A methionine on a helix of HPr, the phosphocarrier protein from Bacillales, sits in the middle of the site this nanobody covers. The structures here are modeled and the outcomes computed, so every effect on binding is a prediction rather than a measurement.

Target sequence: MQKTFKITAPEGLHARPATQLVSAVNSLDADIQLIHGSKSANLKSIMGVMAQAVPHGAVVTVTAEGADAEKAIEKVTEVFVSQSLGEETE

Starting nanobody: QVQLVESGGGLVQAGGSLRLSCAASGFTISNSNVGWYRQAPGKQRELVAAILKRGRPVYGDSVKGRFTISRGNAKNTVYLQMNSLSVEDTAVYYCARETEEKNPTGGRKYYEYWGQGTQVTVSS

Predicted structure:
Amino acid sequence: MQKTFKITAPEGLHARPATQLVSAVNSLDADIQLIHGSKSANLKSIMGVMAQAVPHGAVVTVTAEGADAEKAIEKVTEVFVSQSLGEETE
Amino acid sequence: QVQLVESGGGLVQAGGSLRLSCAASGFTISNSNVGWYRQAPGKQRELVAAILKRGRPVYGDSVKGRFTISRGNAKNTVYLQMNSLSVEDTAVYYCARETEEKNPTGGRKYYEYWGQGTQVTVSS
Repeated sequence: MQKTFKITAPEGLHARPATQLVSAVNSLDADIQLIHGSKSANLKSIMGVMAQAVPHGAVVTVTAEGADAEKAIEKVTEVFVSQSLGEETE
Repeated sequence: QVQLVESGGGLVQAGGSLRLSCAASGFTISNSNVGWYRQAPGKQRELVAAILKRGRPVYGDSVKGRFTISRGNAKNTVYLQMNSLSVEDTAVYYCARETEEKNPTGGRKYYEYWGQGTQVTVSS
């Protein structure tokens, strides 16, 4: 499963947004990746997410595979919207 | 067996400095993301700094400009230099290793290994 988001957070996906995303999914039984361009990071890794340095205005894809894949996409979408980090795209 | 052993904690005056060490065994530190977290009483554990397997450092917002992470590959050890310490830096500091493994079904598993922690106490 996957969804695509455009980053609206003024400082991109740095430490605080990274922590919020990871916390939402870290207990789920799914392989969850954050893809920006040719790079991917495990969305359960704060270190990996911060290292992507995803900027404001970037387009990212979140993929999820596993038993909780649908819940993972739902939780990620909820965080993006509620914390004003990004907007779902087509 | 993966092990991470922290050292270098202790009591230090505000404005002072400490250097933490994380000696690793069971893996090569240059092949993993390795970093430092801290947890103060009654607070959630937070990322302080990390050094990625390609050598790029990453810092939490509260420590940028004051802390420096580095690694000594010959000693398989990760270091955290902490400068300009304040009472808000008082916490147990944990070394952690992140790794990712593909399972046979093509999925990915994330594993995190933690040391036992070292206490840092900053007095005013």

Numbering runs sequentially along each chain, and residues belong to the nanobody unless marked as HPr's. The methionine is HPr M47, initially surrounded by Y37, L47, A50, L52 and E98. Nearby, V58 rests on HPr M50 and A51, while CDR3 reaches across a polar surface that includes HPr D31, N42, K44 and S45. Each round makes swaps in the incumbent, the best design so far, and is judged against it.

## Round 1: position 110

Y110V is predicted to improve binding and is carried forward. The CDR3 tyrosine lies against HPr N42, K44 and S45. Valine keeps the latter two contacts, and E100 now settles against HPr N42, so the smaller side chain may leave its neighbor more room.

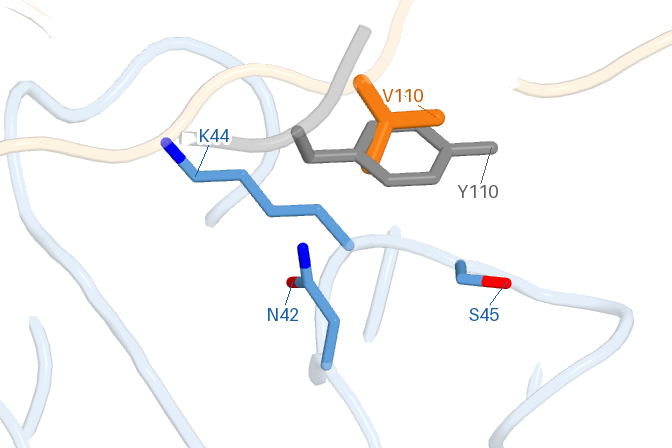
Y110V beside HPr N42, K44 and S45, with the old side chain gray, the new one orange and target residues blue. These views use one predicted model apiece and draw its polar contacts as dashes; a bond that most other predictions lack is treated as absent in the text.

## Round 2: positions 33 and 108

N33D+R108K leaves predicted binding about the same, and the incumbent stays. In CDR3, lysine reproduces arginine's salt bridge to HPr D31 and its backbone hydrogen bonds to HPr A30 and K44, which probably explains the tie. In CDR1, D33 still grazes HPr M47. Elsewhere, R56 lets go of HPr A51.

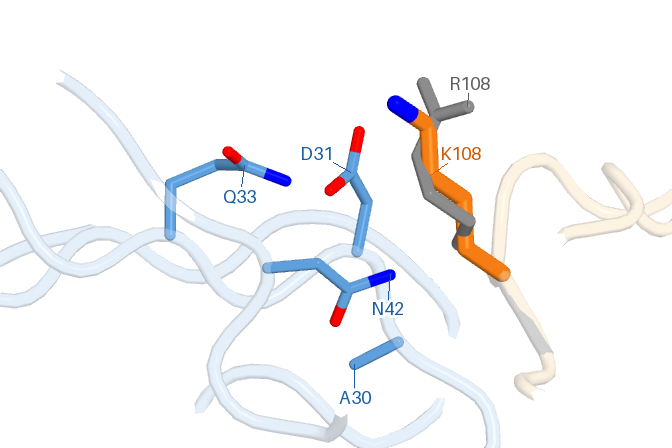
R108K with HPr A30, D31, Q33 and N42.

## Round 3: position 112

E112I is expected neither to help nor to hurt, and is not kept. Neither side chain makes steady contact from this CDR3 position, so removing the charge has no obvious interaction to alter.

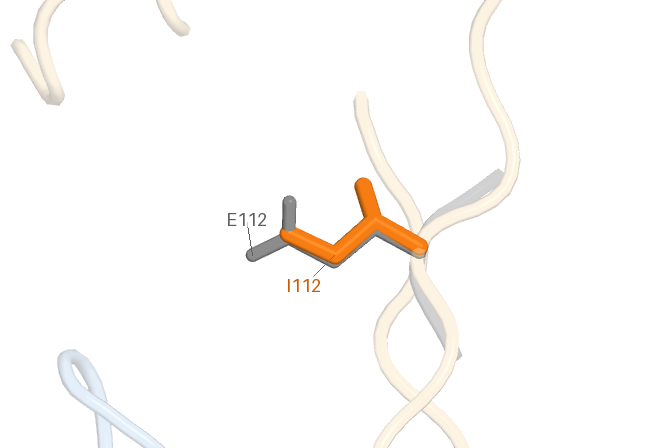
E112I, with no HPr residue close enough to draw.

## Round 4: position 109

With K109R, predicted binding is essentially unchanged, so lysine stays. Either basic side chain only brushes HPr K44 from CDR3. Framework L47 gains contact with HPr I46, to no evident benefit.

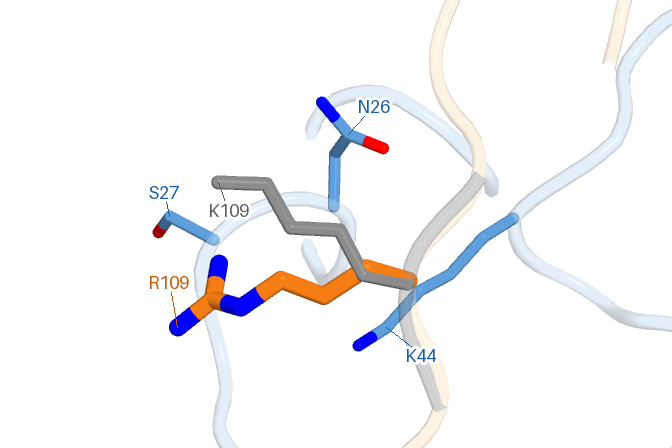
K109R with HPr N26, S27 and K44.

## Round 5: positions 98 and 108

E98I+R108L is predicted to impair binding severely and is dropped. In the incumbent, E98 hydrogen-bonds to HPr S45 and lies against HPr M47, while R108 pairs with HPr D31. Hydrocarbon side chains can supply neither polar interaction. The variant cannot be placed reliably, however, and the two CDR3 swaps cannot be judged separately.

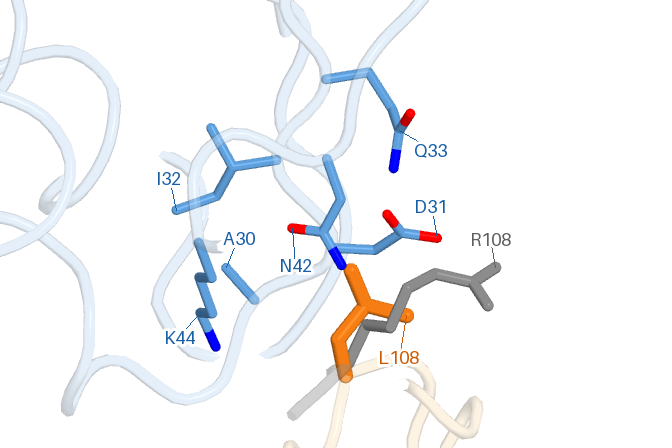
R108L laid onto the earlier design's pose, near HPr D31, Q33, N42 and K44.

## Round 6: positions 56, 98, 108 and 109

R56L+E98I+R108Y+K109G is expected to hurt badly, and the incumbent stands. No dependable pose emerges. The swaps remove the groups that bond to HPr S45, D31 and the A51 backbone, and glycine may loosen CDR3. E98I is a recurring suspect, though position 108 has also changed both times.

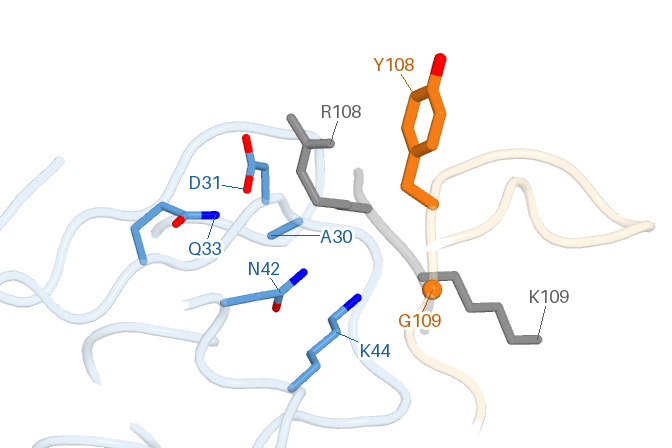
R108Y+K109G with HPr A30, D31, Q33, N42 and K44.

## Round 7: position 107

G107Y makes little difference to predicted binding and is not adopted. Glycine's backbone bond to HPr D29 gives way to tyrosine packing against HPr D29, A30, D31 and G66, with a hydrogen bond to the HPr A67 backbone. Meanwhile Y37 leaves HPr M47 and E100 leaves HPr N42, so the gains and losses may cancel.

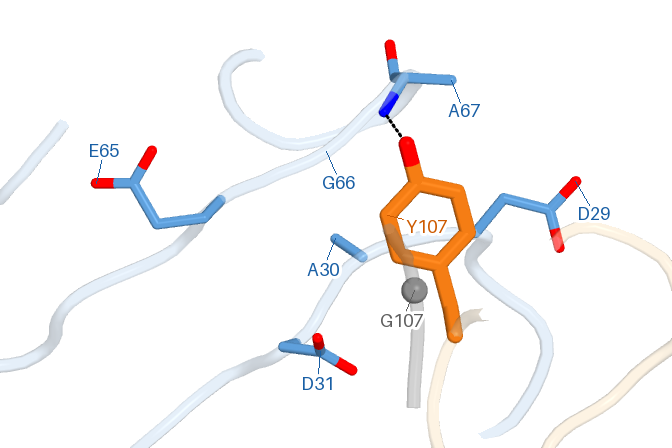
G107Y among HPr D29, A30, D31, E65, G66 and A67.

## Round 8: positions 100 and 109

The pair E100R+K109A is predicted to impair binding and is set aside. E100 hydrogen-bonds to HPr N42 and packs against it, whereas arginine finds no steady partner. R108 also loses its bond to HPr A30 and its packing against HPr D31. Since A109 skims HPr K44 much as lysine does, the charge reversal is the likelier cause, though it is not isolated.

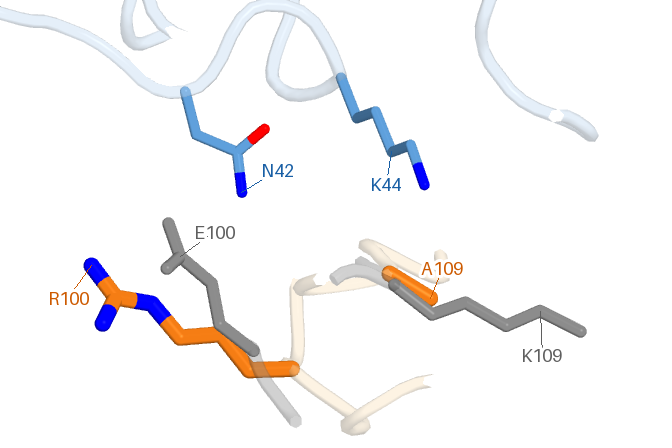
E100R+K109A beside HPr N42 and K44.

## Round 9: positions 52, 105, 108 and 110

L52T+T105R+R108Y+V110S is expected to hurt greatly and is discarded. In CDR2, threonine scarcely reaches HPr M47 and A51, which leucine covers, and L47 also loses HPr M47. Serine trades valine's packing for a hydrogen bond to the HPr K44 backbone. R105 gains a salt bridge to HPr D29 as position 108 loses the one to HPr D31. Thinner hydrophobic packing plausibly contributes.

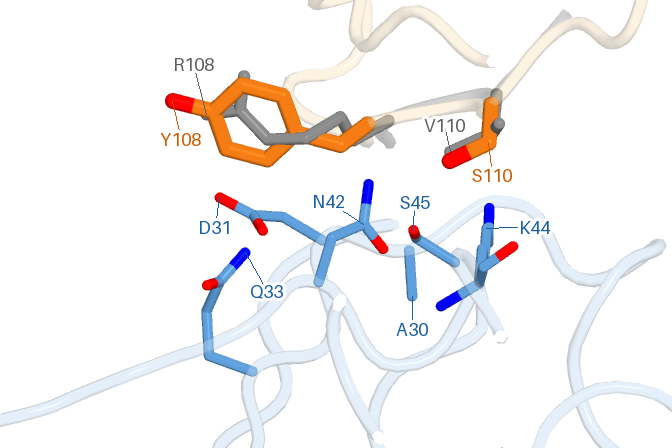
R108Y+V110S with HPr D31, N42, K44 and S45.

## Round 10: positions 59 and 108

Predicted binding holds level with Y59L+R108P, so the incumbent remains. Position 59 in CDR2 only grazes HPr M50 either way. Proline gives up the salt bridge and the bond to HPr A30, yet still rests on HPr D31 and bonds through its backbone to HPr K44. A positive charge at 108 therefore looks dispensable, at least in this pairing.

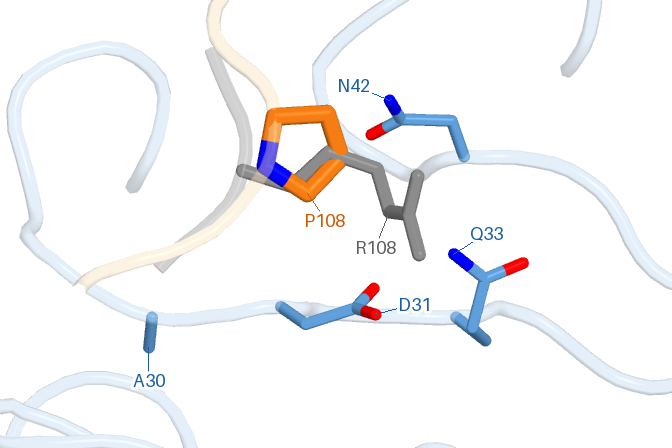
R108P with HPr A30, D31, Q33 and N42.

## Round 11: position 33

On its own, N33E is predicted to impair binding sharply, and it is rejected. Asparagine lightly touches HPr S45 and M47. With glutamate, both L47 and L52 lose their packing against HPr M47. Aspartate is tolerated in round 2, so charge alone is a poor explanation; the longer side chain may disturb how the methionine is seated.

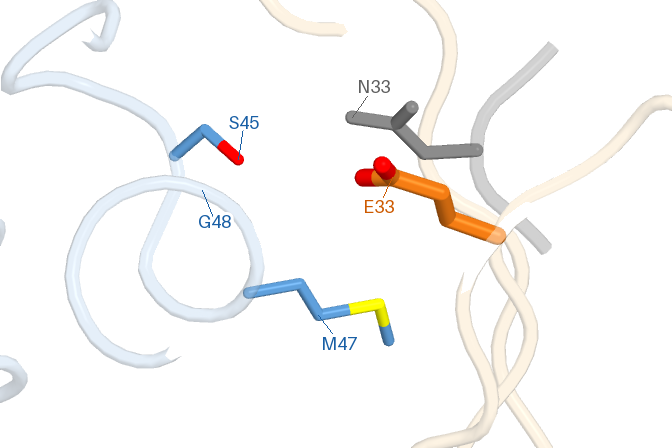
N33E beside HPr S45, M47 and G48.

## Round 12: positions 34 and 98

V34M+E98I is expected to hurt severely and goes no further. The variant has no trustworthy placement on HPr. V34 in CDR1 makes only glancing contact with HPr M47, so suspicion falls more naturally on losing the hydrogen bond from E98 to HPr S45.

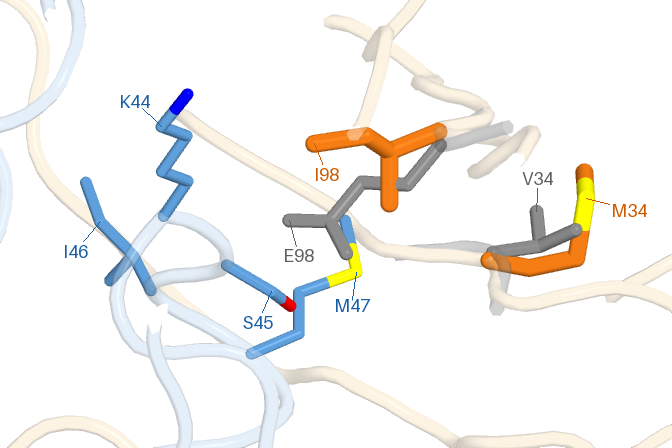
V34M+E98I laid onto the earlier design's pose, with HPr K44, S45, I46 and M47.

## Round 13: positions 33, 103, 107 and 110

Together, N33K+N103Y+G107R+V110A are predicted to impair binding greatly, and none is kept. In the incumbent, N103 and the G107 backbone both bond to HPr D29. The swaps alter both residues, shrink the side chain against HPr K44 and S45, and again lengthen position 33. Without a reliable pose, the cause stays unresolved.

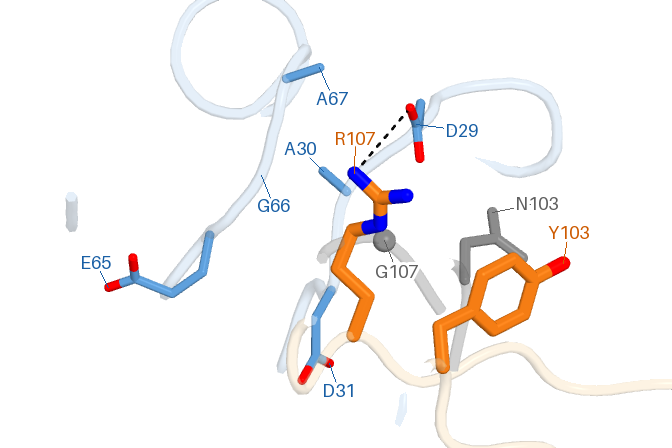
N103Y+G107R with HPr D29, A30, D31, E65, G66 and A67.

## Round 14: positions 108 and 110

R108S+V110Y is expected to hurt a great deal, leaving the incumbent in place. Serine retains the backbone bond to HPr K44 but, unlike lysine or proline, loses HPr D31 altogether. Tyrosine returns to HPr N42, and E100 loses its hydrogen bond there. Undoing round 1 and uncovering the aspartate may both contribute.

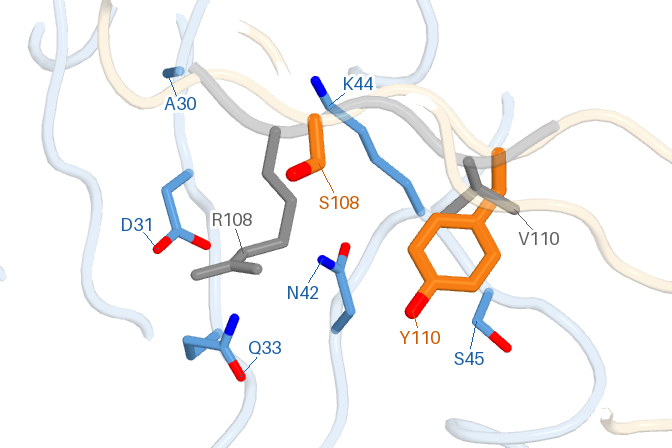
R108S+V110Y with HPr D31, N42, K44 and S45.

## Round 15: positions 34, 56, 58 and 105

V34M+R56K+V58A+T105R is predicted to improve binding, and all four swaps enter the incumbent. In CDR3, R105 replaces a hydrogen bond to HPr D29 with a salt bridge, a good match for this acidic edge. In CDR2, alanine still rests on HPr M50 and A51. K56 makes no steady contact, giving up arginine's bond to the HPr A51 backbone but also its closeness to the positive HPr K39. M34 only brushes HPr M47. Better charge matching is a plausible explanation, but no single swap can take the credit.

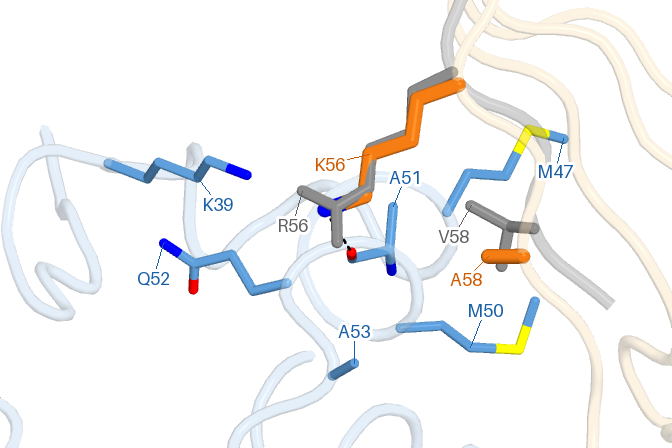
R56K+V58A with HPr K39, M47, M50, A51, Q52 and A53.

## Round 16: positions 56, 58, 103 and 110

K56L+A58I+N103L+V110P is expected to hurt substantially and is dropped. I58 meets HPr M47 instead of HPr M50 and A51, while L52 loses that methionine, suggesting that the added bulk shifts the fit. L56 hardly reaches HPr, and L103 forfeits the bond to HPr D29. Proline does contact HPr N42, K44 and S45, but E98's packing against HPr S45 and R108's salt bridge both disappear.

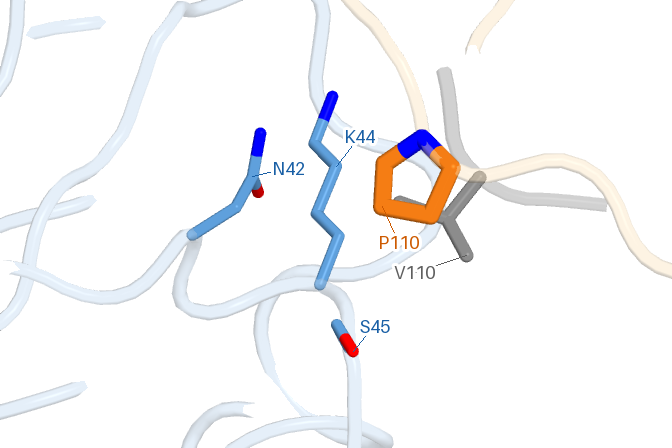
V110P beside HPr N42, K44 and S45.

## Round 17: positions 54 and 112

R54S+E112I is expected to help, and this variant becomes the incumbent. Position 54 in CDR2 has no steady contact before or after, and position 112 merely loses a faint touch on HPr M47. The contacts do not explain the gain. E112I alone is neutral in round 3, which hints at R54S, but the background has changed since then.

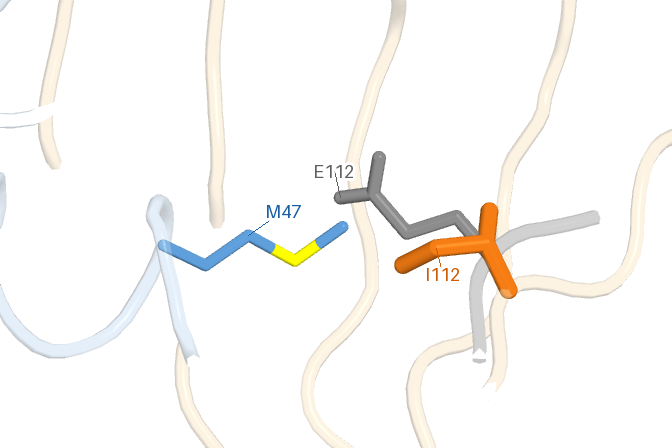
E112I with HPr M47.

## Round 18: positions 58 and 98

A58I+E98I is predicted to impair binding severely, so the incumbent holds. The complex cannot be modeled with confidence. Isoleucine may crowd the place where alanine meets HPr M50 and A51, and at 98 it cannot hydrogen-bond to HPr S45. Every variant carrying E98I lacks a reliable pose, although that swap is never tested alone.

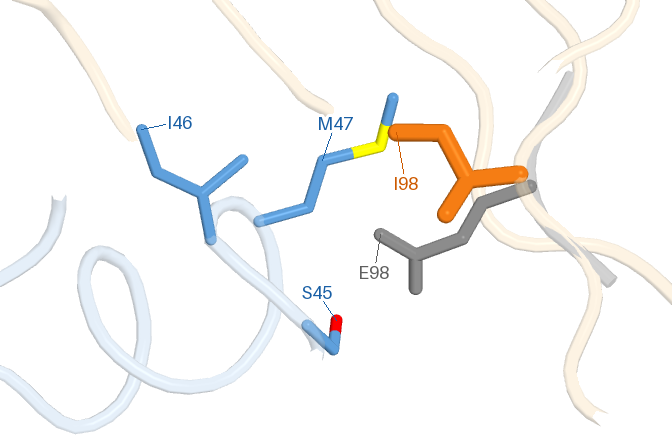
E98I laid onto the earlier design's pose, with HPr S45, I46 and M47.

## The resulting design

The best design is the round 17 incumbent, V34M+R54S+R56K+V58A+T105R+Y110V+E112I relative to the start. It is predicted to bind far better than the starting nanobody, with moderate confidence in the modeled interface.

Final sequence: QVQLVESGGGLVQAGGSLRLSCAASGFTISNSNMGWYRQAPGKQRELVAAILKSGKPAYGDSVKGRFTISRGNAKNTVYLQMNSLSVEDTAVYYCARETEEKNPRGGRKVYIYWGQGTQVTVSS

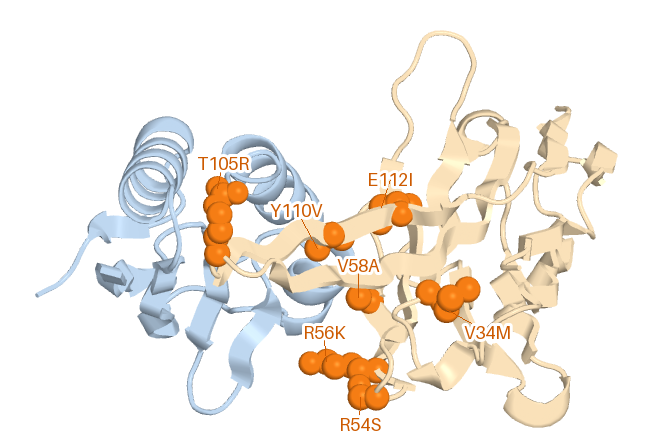
The whole final complex, with HPr pale blue, the nanobody pale orange and side chains that differ from the start as orange spheres.

## What HPr wants from a binder

The predictions favor a close hydrophobic fit around HPr M47 and its neighbors I46, M50 and A51, supplied by the nanobody's L47, A50, L52 and a small residue at 58. At the rim, they favor a short polar side chain at 33, glutamate at 98 to accept a hydrogen bond from HPr S45, and a compact valine at 110 against HPr K44 and S45.

Farther out, the favored design matches polar partners. E100 bonds to HPr N42, and D61 to HPr H14. N103 and R105 engage HPr D29, while K102 and R108 form salt bridges with HPr D31. Lysine and proline are also tolerated at 108. In the final model K56 reaches the HPr A51 backbone but sits near HPr K39, so that like-charge pairing persists.

The predictions argue most directly against glutamate at 33, and repeatedly, though always in combination, against isoleucine at 98. More tentatively, they discourage arginine at 100, isoleucine at 58, threonine at 52 and replacing valine at 110. Extra contact in one place, as with tyrosine at 107, need not improve predicted binding when other parts of the interface let go.